Engineer: The target is nitrogen regulatory protein P-II from Pseudomonadota: MYDATKLVIITERTILDGVTALIEQGGATGYTHVDAGGKGSRGKRSASRPGISGVMSNVKIESIVADRKTAEEIITAVATKYFQHYSGIAYVEPVEILRRHKFEV

The starting antibody Fv is: VH: EVQLVQSGAEVKKPGASVKVSCKASGYTFTTSAYHWVRQAPGQGLEWIGGILGGTGKTFYRRKFQGRVTMTADTSTSTVYMELSSLRSEDTAVYYCARMPLLSFGSFDYWGQGTLVTVSS VL: DVQVTQSPSSLSASVGDRVTITCRSSQSIDPGDPLQTLSWYLHKPGKAPQLLIYEISNRFSGVPDRFSGSGSGTDFTLTISSLQPEDFATYYCQQSYKYLSTFGQGTKVEIK

In silico complex, binder last:
């Protein structure tokens, strides 16, 4: 088993492409996302939710990277760029993975 | 201080290849993208392509597809651009530029430029 | 490929003048799309290009407040509110979509 770091971002679907671009540029080789039920911060929450459909609410995005510093830089960039105007949370957690070669470039 | 330092000027014959280096310092190399832009004499800026510093994924302008290869070496914080099958119209100053994580799409710091002369 | 056209190709102006340069992109830029943007650069002979404006209207660090960017859709403007002697240069707009970029042909500003 190999040590790695998982980053997690839960945010509005409308910024999914921007968030995944930051994940990729930040050095992650892959990510997954799933649709999520829509709750978020009420503070500077965008009122841009277009309808009742769950497809237009939130996504949960996960990526596993080799080290914590990479994950922290990515989630910090996401929060800096998007969380003033879009609802969201981001966090990291340590994980153990079976195959180290998933991080090789 | 963010710096991009490029290799020196080169003179090449038609049909040869050239490889220009761009060494980055003063910031995290692996979270930036690096782009190459050239300016031929009397012409404007022309985007060639780019590379992600952390993954080595490349993006080329269609005009250069098949003639350009970009690589990144994370251990030396250096990106390279190789242009093959050189022609006289490839004579230009070649710049590397950084695209930072927070200003996606914009090139905030540039190298000093490398003159490549292709003489017939 | 995206086409980016600047107007005018060159201009002459006096110190203190208001200067306006326009940029037209063949691809519309949606400000709500995080993968699209437009930037402006200054380029002097013998020097590397310098970023002036990113994300349509944001001044880059150290750029004087006489420089401003505006626009939407396909039409964008760089304005110099009071031209200074150090502002003679060639100015470029740059359209970006995802990781692909296109520069305008440039606008040469000459001080008279």
């Amino acid at each position: 088993m190999y040590d790695a770091t998982k980053l997690v971002i839960i945010t509005e679907r409308t910024i999914l492409d921007g968030v995944t671009a930051l994940i990729e540029q930040g050095g992650a080789t892959g990510y997954t996302h799933v649709d999520a039920g829509g709750k978020g911060s009420r503070g500077k929450r965008s009122a841009s939710r277009p309808g009742i459909s769950g497809v237009m609410s939130n996504v949960k995005i996960e990526s596993i990277v080799a080290d914590r510093k990479t994950a922290e830089e990515i989630i910090t960039a996401v929060a800096t760029k998007y969380f003033q105007h879009y609802s969201g949370i981001a966090y990291v957690e340590p994980v153990e993975i079976l195959r180290r070669h998933k991080f090789e470039v | 201080e963010v710096q991009l330092v490029q290799s020196g000027a080169e003179v090449k014959k038609p049909g040869a290849s050239v490889k220009v280096s761009c060494k980055a310092s003063g910031y995290t190399f692996t979270t930036s993208a690096y782009h190459w832009v050239r300016q031929a004499p009397g012409q404007g800026l022309e985007w060639i392509g780019g590379i992600l510093g952390g993954t080595g994924k490349t993006f080329y302008r269609r005009k250069f597809q098949g003639r350009v290869t970009m690589t990144a070496d994370t251990s030396t914080s250096t990106v390279y651009m190789e242009l093959s099958s050189l022609r006289s119209e490839d004579t230009a100053v070649y710049y590397c530029a950084r695209m930072p994580l927070l200003s996606f799409g914009s090139f905030d710091y540039w190298g000093q430029g490398t003159l490549v002369t292709v003489s017939s | 490929d995206v086409q980016v056209t600047q107007s005018p190709s060159s201009l002459s102006a006096s110190v203190g003048d208001r200067v306006t340069i326009t940029c037209r992109s063949s691809q519309s830029i949606d400000p709500g799309d995080p993968l699209q943007t437009l930037s402006w650069y200054l380029h002097k002979p013998g020097k590397a290009p310098q970023l002036l404006i990113y994300e349509i209207s944001n001044r880059f660090s150290g750029v004087p407040d006489r420089f401003s960017g505006s626009g939407s859709g396909t039409d964008f403007t760089l304005t110099i509110s009071s031209l200074q002697p150090e502002d003679f240069a060639t100015y470029y707009c740059q359209q970006s979509y995802k990781y692909l970029s296109t520069f305008g042909q440039g606008t040469k500003v000459e001080i008279k």

How does it sit?

Analyst: These structures and binding effects are model predictions, so experiments might show something different. Antibody residues carry HC (heavy chain) or LC (light chain), numbered sequentially along each chain; all others are the target's.

The Fv covers two helical stretches. HC Leu101, HC Leu102 and HC Phe104 together rest against Ala21, Leu22, Gln25, Ala77 and Thr80. Gln25 makes several hydrogen bonds with HC backbone, while salt bridges join HC Lys57 to Glu24 and LC Glu55 to Lys81.

Engineer: HC Thr31 lies against Gly26 and Glu73, its backbone bonded to Gln25. What does HC p.Thr31Ile do?

Analyst: Predicted affinity hardly moves, so the start remains the working design. Isoleucine, also beta-branched, makes the same contacts.

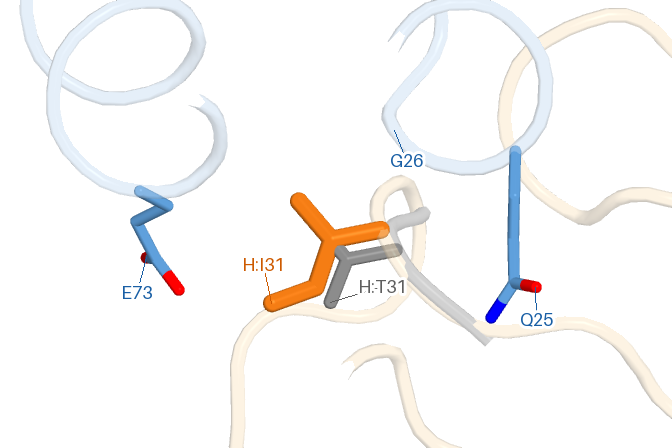
HC p.Thr31Ile beside Gln25, Gly26 and Glu73, with the old side chain gray, the new orange and target residues blue. These views use one predicted model apiece and draw its polar contacts as dashes; the text follows the consensus of the predictions, so the two can differ.

Engineer: And HC p.Ala33Thr/HC p.Thr55Lys/HC p.Pro100Ala? The alanine grazes Gln25, the threonine meets Gly27, and the proline's backbone bonds to Gln25.

Analyst: The variant is about as likely to bind, by the model, and is not kept. HC Thr33 gains a hydrogen bond to Gln25 while HC Ala100 loses one, possibly an even trade. HC Lys55 still meets Gly27.

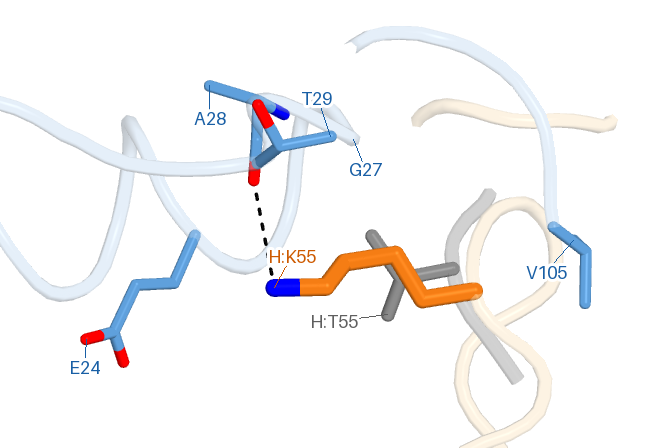
HC p.Thr55Lys near Glu24, Gly27 and Val105.

Engineer: LC Tyr99 hydrogen-bonds to the backbone of Ala21. What about LC p.Tyr99Phe?

Analyst: Predicted affinity increases greatly, and this becomes the working design. The ring settles against Ala21 and Gln25, and HC Phe104 also reaches Gln25, although HC Pro100 loses its bond there. Burying a hydroxyl costs it contact with water, so a purely nonpolar ring probably suits this spot better.

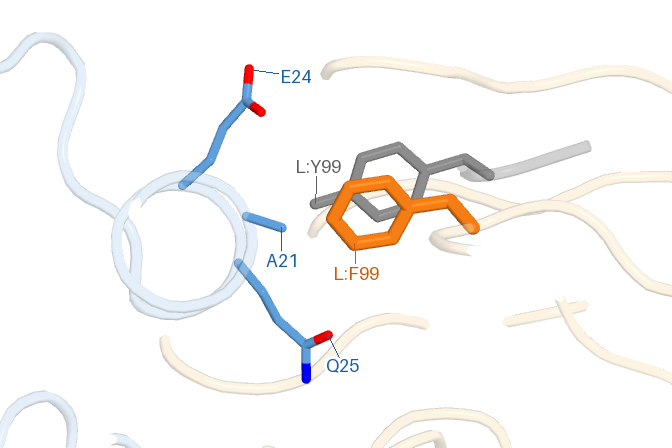
LC p.Tyr99Phe with Ala21, Glu24 and Gln25.

Engineer: The backbone of LC Gly32 bonds to Tyr86. How does LC p.Gly32Leu fare?

Analyst: It is expected to be a much weaker binder and is dropped. No reliable bound arrangement emerges, so a poor fit for the bulky, greasy side chain is only a guess.

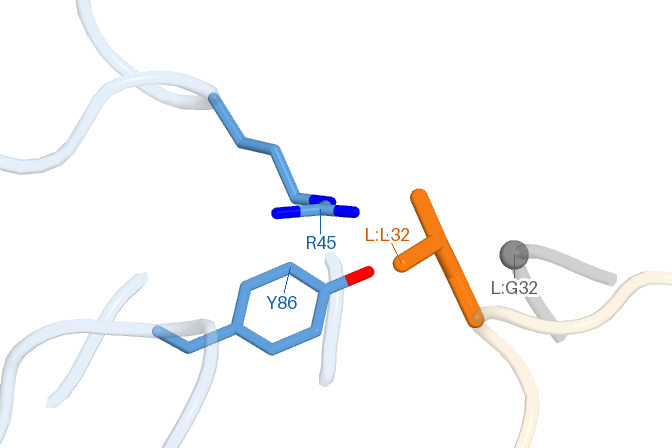
LC p.Gly32Leu overlaid on the earlier design's pose, near Arg45 and Tyr86.

Engineer: What of HC p.Ser32Asn/HC p.Pro100Thr/LC p.Pro31Gly? Both HC residues brush Gln25, and the LC proline has no lasting contact.

Analyst: This combination is more likely to bind, by the model, and all three replacements carry forward. HC Thr100 makes a backbone hydrogen bond to Gln25, while the other two gain no contacts. Removing two prolines may let the loops settle, but no single replacement can take the credit.

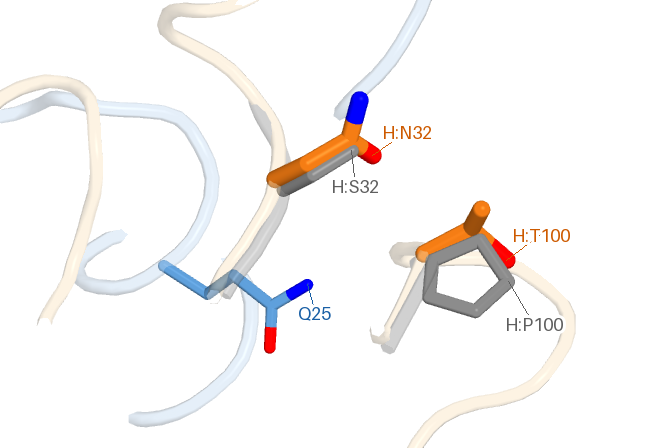
HC p.Ser32Asn/HC p.Pro100Thr around Gln25.

Engineer: LC Leu100 has no regular target partner. Does LC p.Leu100Thr matter?

Analyst: Predicted affinity stays level, and the working design stands. Threonine finds no partner either, and new contacts from LC Pro34 to Ile15 and Tyr82 bring no evident benefit.

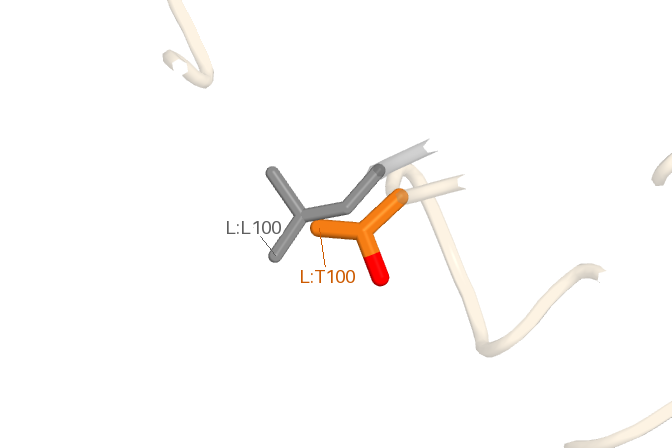
LC p.Leu100Thr, with no target residue close enough to draw.

Engineer: HC Leu52 lies against Glu24 and Gln25, HC Thr100 bonds to Gln25, and LC Asp33 skims Tyr82. What follows from HC p.Leu52Ile/HC p.Thr100Val/LC p.Asp33Gly?

Analyst: Predicted affinity decreases, so none is kept. Isoleucine preserves its contacts, valine loses the backbone bond, and glycine leaves Tyr82. The latter two may alter loop shape, though this step cannot separate them.

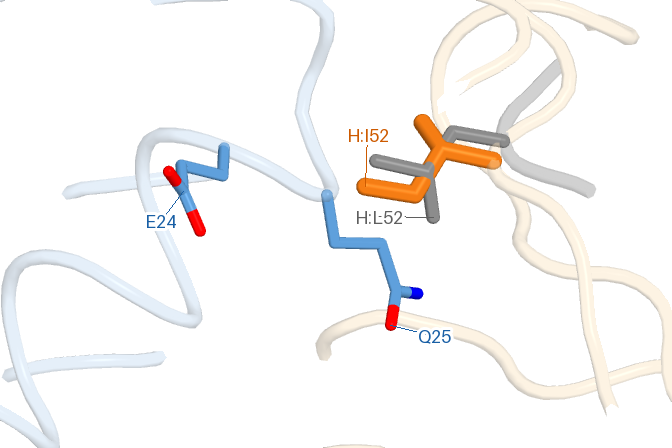
HC p.Leu52Ile beside Glu24 and Gln25.

Engineer: Take those same HC positions plus LC Pro34, which rests on Tyr82: HC p.Leu52Tyr/HC p.Thr100Tyr/LC p.Pro34Lys.

Analyst: By the model, that is far less likely to bind, and it is set aside. There is no dependable placement to read contacts from. Two large rings might overcrowd the space around Gln25.

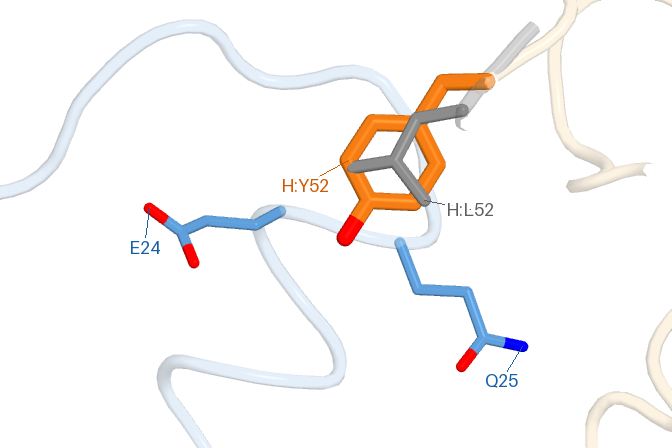
HC p.Leu52Tyr with Glu24 and Gln25.

Engineer: HC Thr55 now touches Gly27 and Val105. What about HC p.Thr55Ile?

Analyst: An equally strong binder is expected, more or less, so threonine stays. Isoleucine additionally reaches Glu24 and Thr29, which suggests extra contact here is worth little.

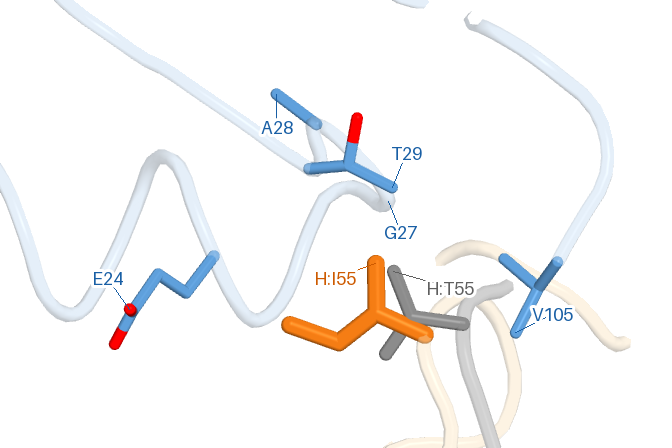
HC p.Thr55Ile among Glu24, Gly27, Thr29 and Val105.

Engineer: Next is HC p.Thr30His/HC p.Leu101Ser/LC p.Pro34Trp. The threonine grazes Gln25 through Gly27; the leucine nestles among Leu22, Gln25, Gly26, Glu73 and Ile74; the proline meets Tyr82.

Analyst: Predicted affinity decreases sharply, leaving the working design unchanged. Histidine bonds to Thr70 and tryptophan reaches Ile15, Tyr82 and Tyr86, but serine makes only glancing contacts and HC Leu102 loses Ala77. Losing the hydrophobic bridge between the helices probably outweighs the gains.

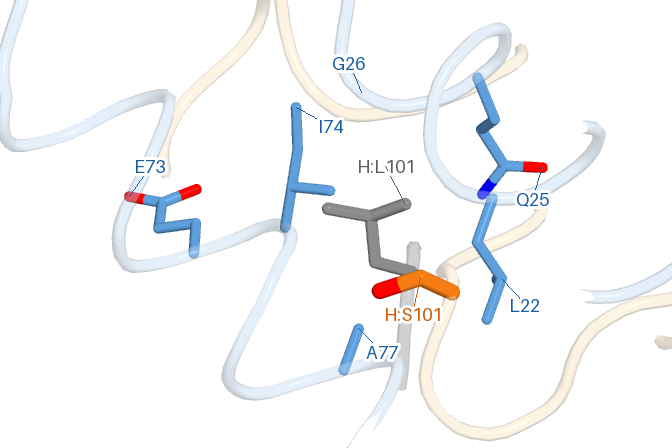
HC p.Leu101Ser facing Leu22, Gln25, Ile74 and Ala77.

Engineer: And HC p.Thr30Asp/HC p.Thr31Lys/HC p.Gly56Phe? HC Thr30 has those light contacts, HC Thr31 touches Gly26 and hydrogen-bonds to Glu73, and HC Gly56 has no stable partner.

Analyst: A weaker binder is expected, and it is not adopted. Lysine forms a salt bridge with Glu73, phenylalanine reaches Val105, and aspartate adds nothing. Gln25 gains a backbone bond from HC Lys31 but loses one from HC Thr100, along with its HC Ala33 contact. The fit there may suffer, though the cause is unclear.

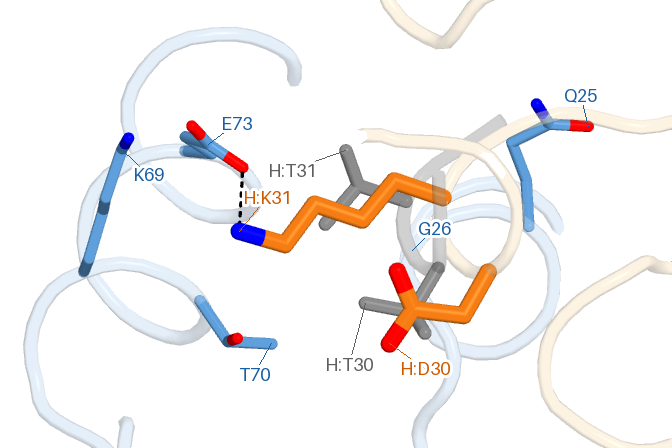
HC p.Thr30Asp/HC p.Thr31Lys near Gln25, Thr70 and Glu73.

Engineer: HC Phe104 covers Leu22 and Gln25, LC Pro34 meets Tyr82, and LC Phe99 covers Ala21 and Gln25. How does HC p.Phe104Glu/LC p.Pro34Met/LC p.Phe99Lys do?

Analyst: It is much less likely to bind, by the model, and is discarded. Glutamate pairs with Lys81, methionine keeps Tyr82 and lysine keeps Gln25, but HC Leu101 loses Glu73 and Ile74. Charges are probably poor substitutes for rings over this largely nonpolar patch.

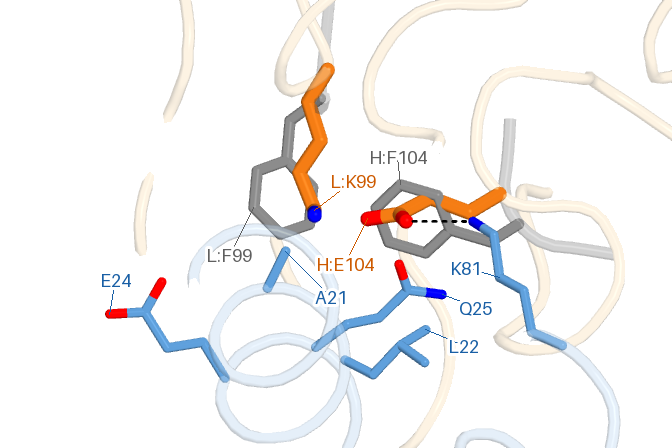
HC p.Phe104Glu/LC p.Phe99Lys with Ala21, Leu22, Gln25 and Lys81.

Engineer: Consider HC p.Thr100Ser/LC p.Gly32Asn/LC p.Leu100Thr. The threonine and glycine make backbone bonds to Gln25 and Tyr86 respectively; the leucine has no consistent contact.

Analyst: Predicted affinity increases, making this the working design. Both bonds go: serine merely brushes Gln25, asparagine brushes Thr14, and threonine stays clear. Elsewhere, HC Thr28 engages Glu73 and LC Pro34 reaches Gly18, while some other contacts lapse. A subtle reseating may help, but the contacts do not clearly explain the gain.

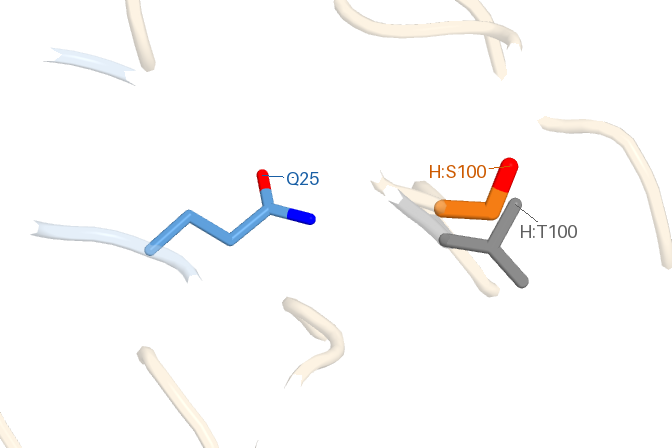
HC p.Thr100Ser beside Gln25.

Engineer: Now HC Phe104 touches Ala21, Leu22 and Gln25, LC Leu35 touches Asp17, and LC Phe99 touches Glu24 and Gln25. What about HC p.Phe104His/LC p.Leu35Val/LC p.Phe99His?

Analyst: This is expected to be a far weaker binder, so it goes no further. HC His104 hydrogen-bonds to Gln25, LC His99 to Glu24, and valine keeps Asp17, but LC Lys98 loses its salt bridge to Glu24. Smaller polar rings seem unable to replace phenylalanine's hydrophobic surface.

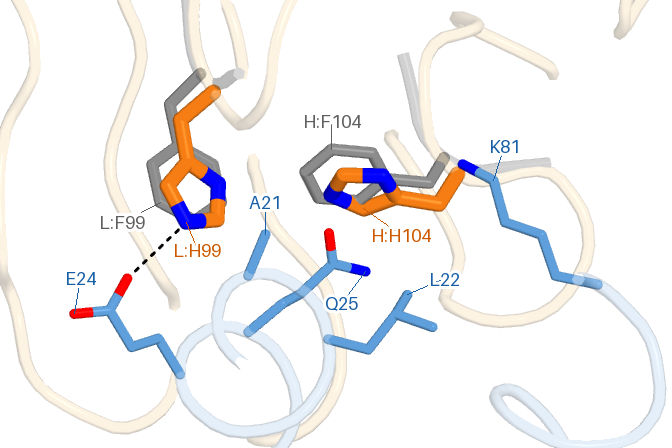
HC p.Phe104His/LC p.Phe99His around Ala21, Leu22, Glu24 and Gln25.

Engineer: HC Leu52 still rests on Glu24 and Gln25. What does HC p.Leu52Ile do alone?

Analyst: Predicted affinity is essentially unchanged, and leucine stays. Isoleucine holds the same partners, and HC Ser100 gains a backbone bond to Gln25. The earlier decline involving this replacement therefore probably reflects its companions, although the background differs.

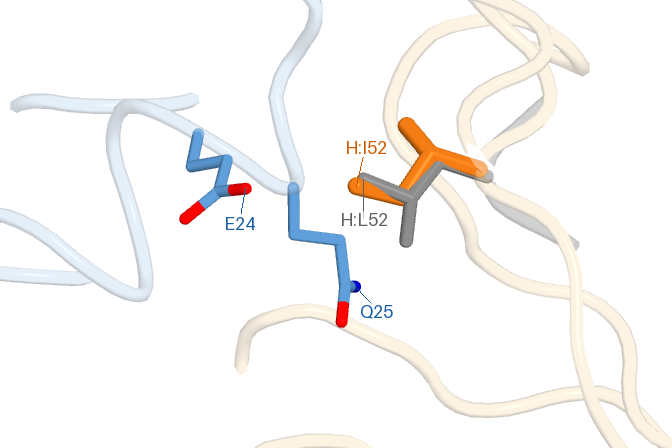
HC p.Leu52Ile against Glu24 and Gln25.

Engineer: Which design ranks highest overall?

Analyst: The one carrying HC p.Ser32Asn/HC p.Pro100Ser/LC p.Pro31Gly/LC p.Gly32Asn/LC p.Tyr99Phe/LC p.Leu100Thr. It is expected to be a much stronger binder than the start, with a confidently modelled interface.

Its sequence is: VH: EVQLVQSGAEVKKPGASVKVSCKASGYTFTTNAYHWVRQAPGQGLEWIGGILGGTGKTFYRRKFQGRVTMTADTSTSTVYMELSSLRSEDTAVYYCARMSLLSFGSFDYWGQGTLVTVSS VL: DVQVTQSPSSLSASVGDRVTITCRSSQSIDGNDPLQTLSWYLHKPGKAPQLLIYEISNRFSGVPDRFSGSGSGTDFTLTISSLQPEDFATYYCQQSYKFTSTFGQGTKVEIK

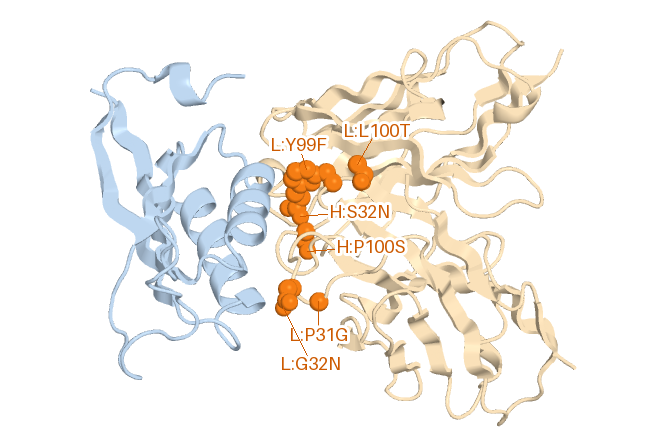
The final complex, with the target pale blue, the binder pale orange and side chains differing from the start as orange spheres.

Engineer: So what does this target want?

Analyst: The predictions favor nonpolar side chains around Gln25: leucine at HC 101 reaching Leu22, Ile74 and Ala77, supported by HC Leu102, and phenylalanines at HC 104 and LC 99. Only the benefit of LC Phe99 is shown in isolation. Around that core, HC Thr31 and HC Met99 offer backbone bonds to Gln25, HC Thr28 and HC Thr31 bond to Glu73, and complementary charges meet Glu24 and Lys81. The better combinations have small, polar serine or threonine at HC 100.

They disfavor leucine at LC 32, and combinations that put polar or charged residues in the core or large rings at HC 52 and HC 100. In these variants, new hydrogen bonds and salt bridges do not make up for giving up the core's hydrophobic side chains.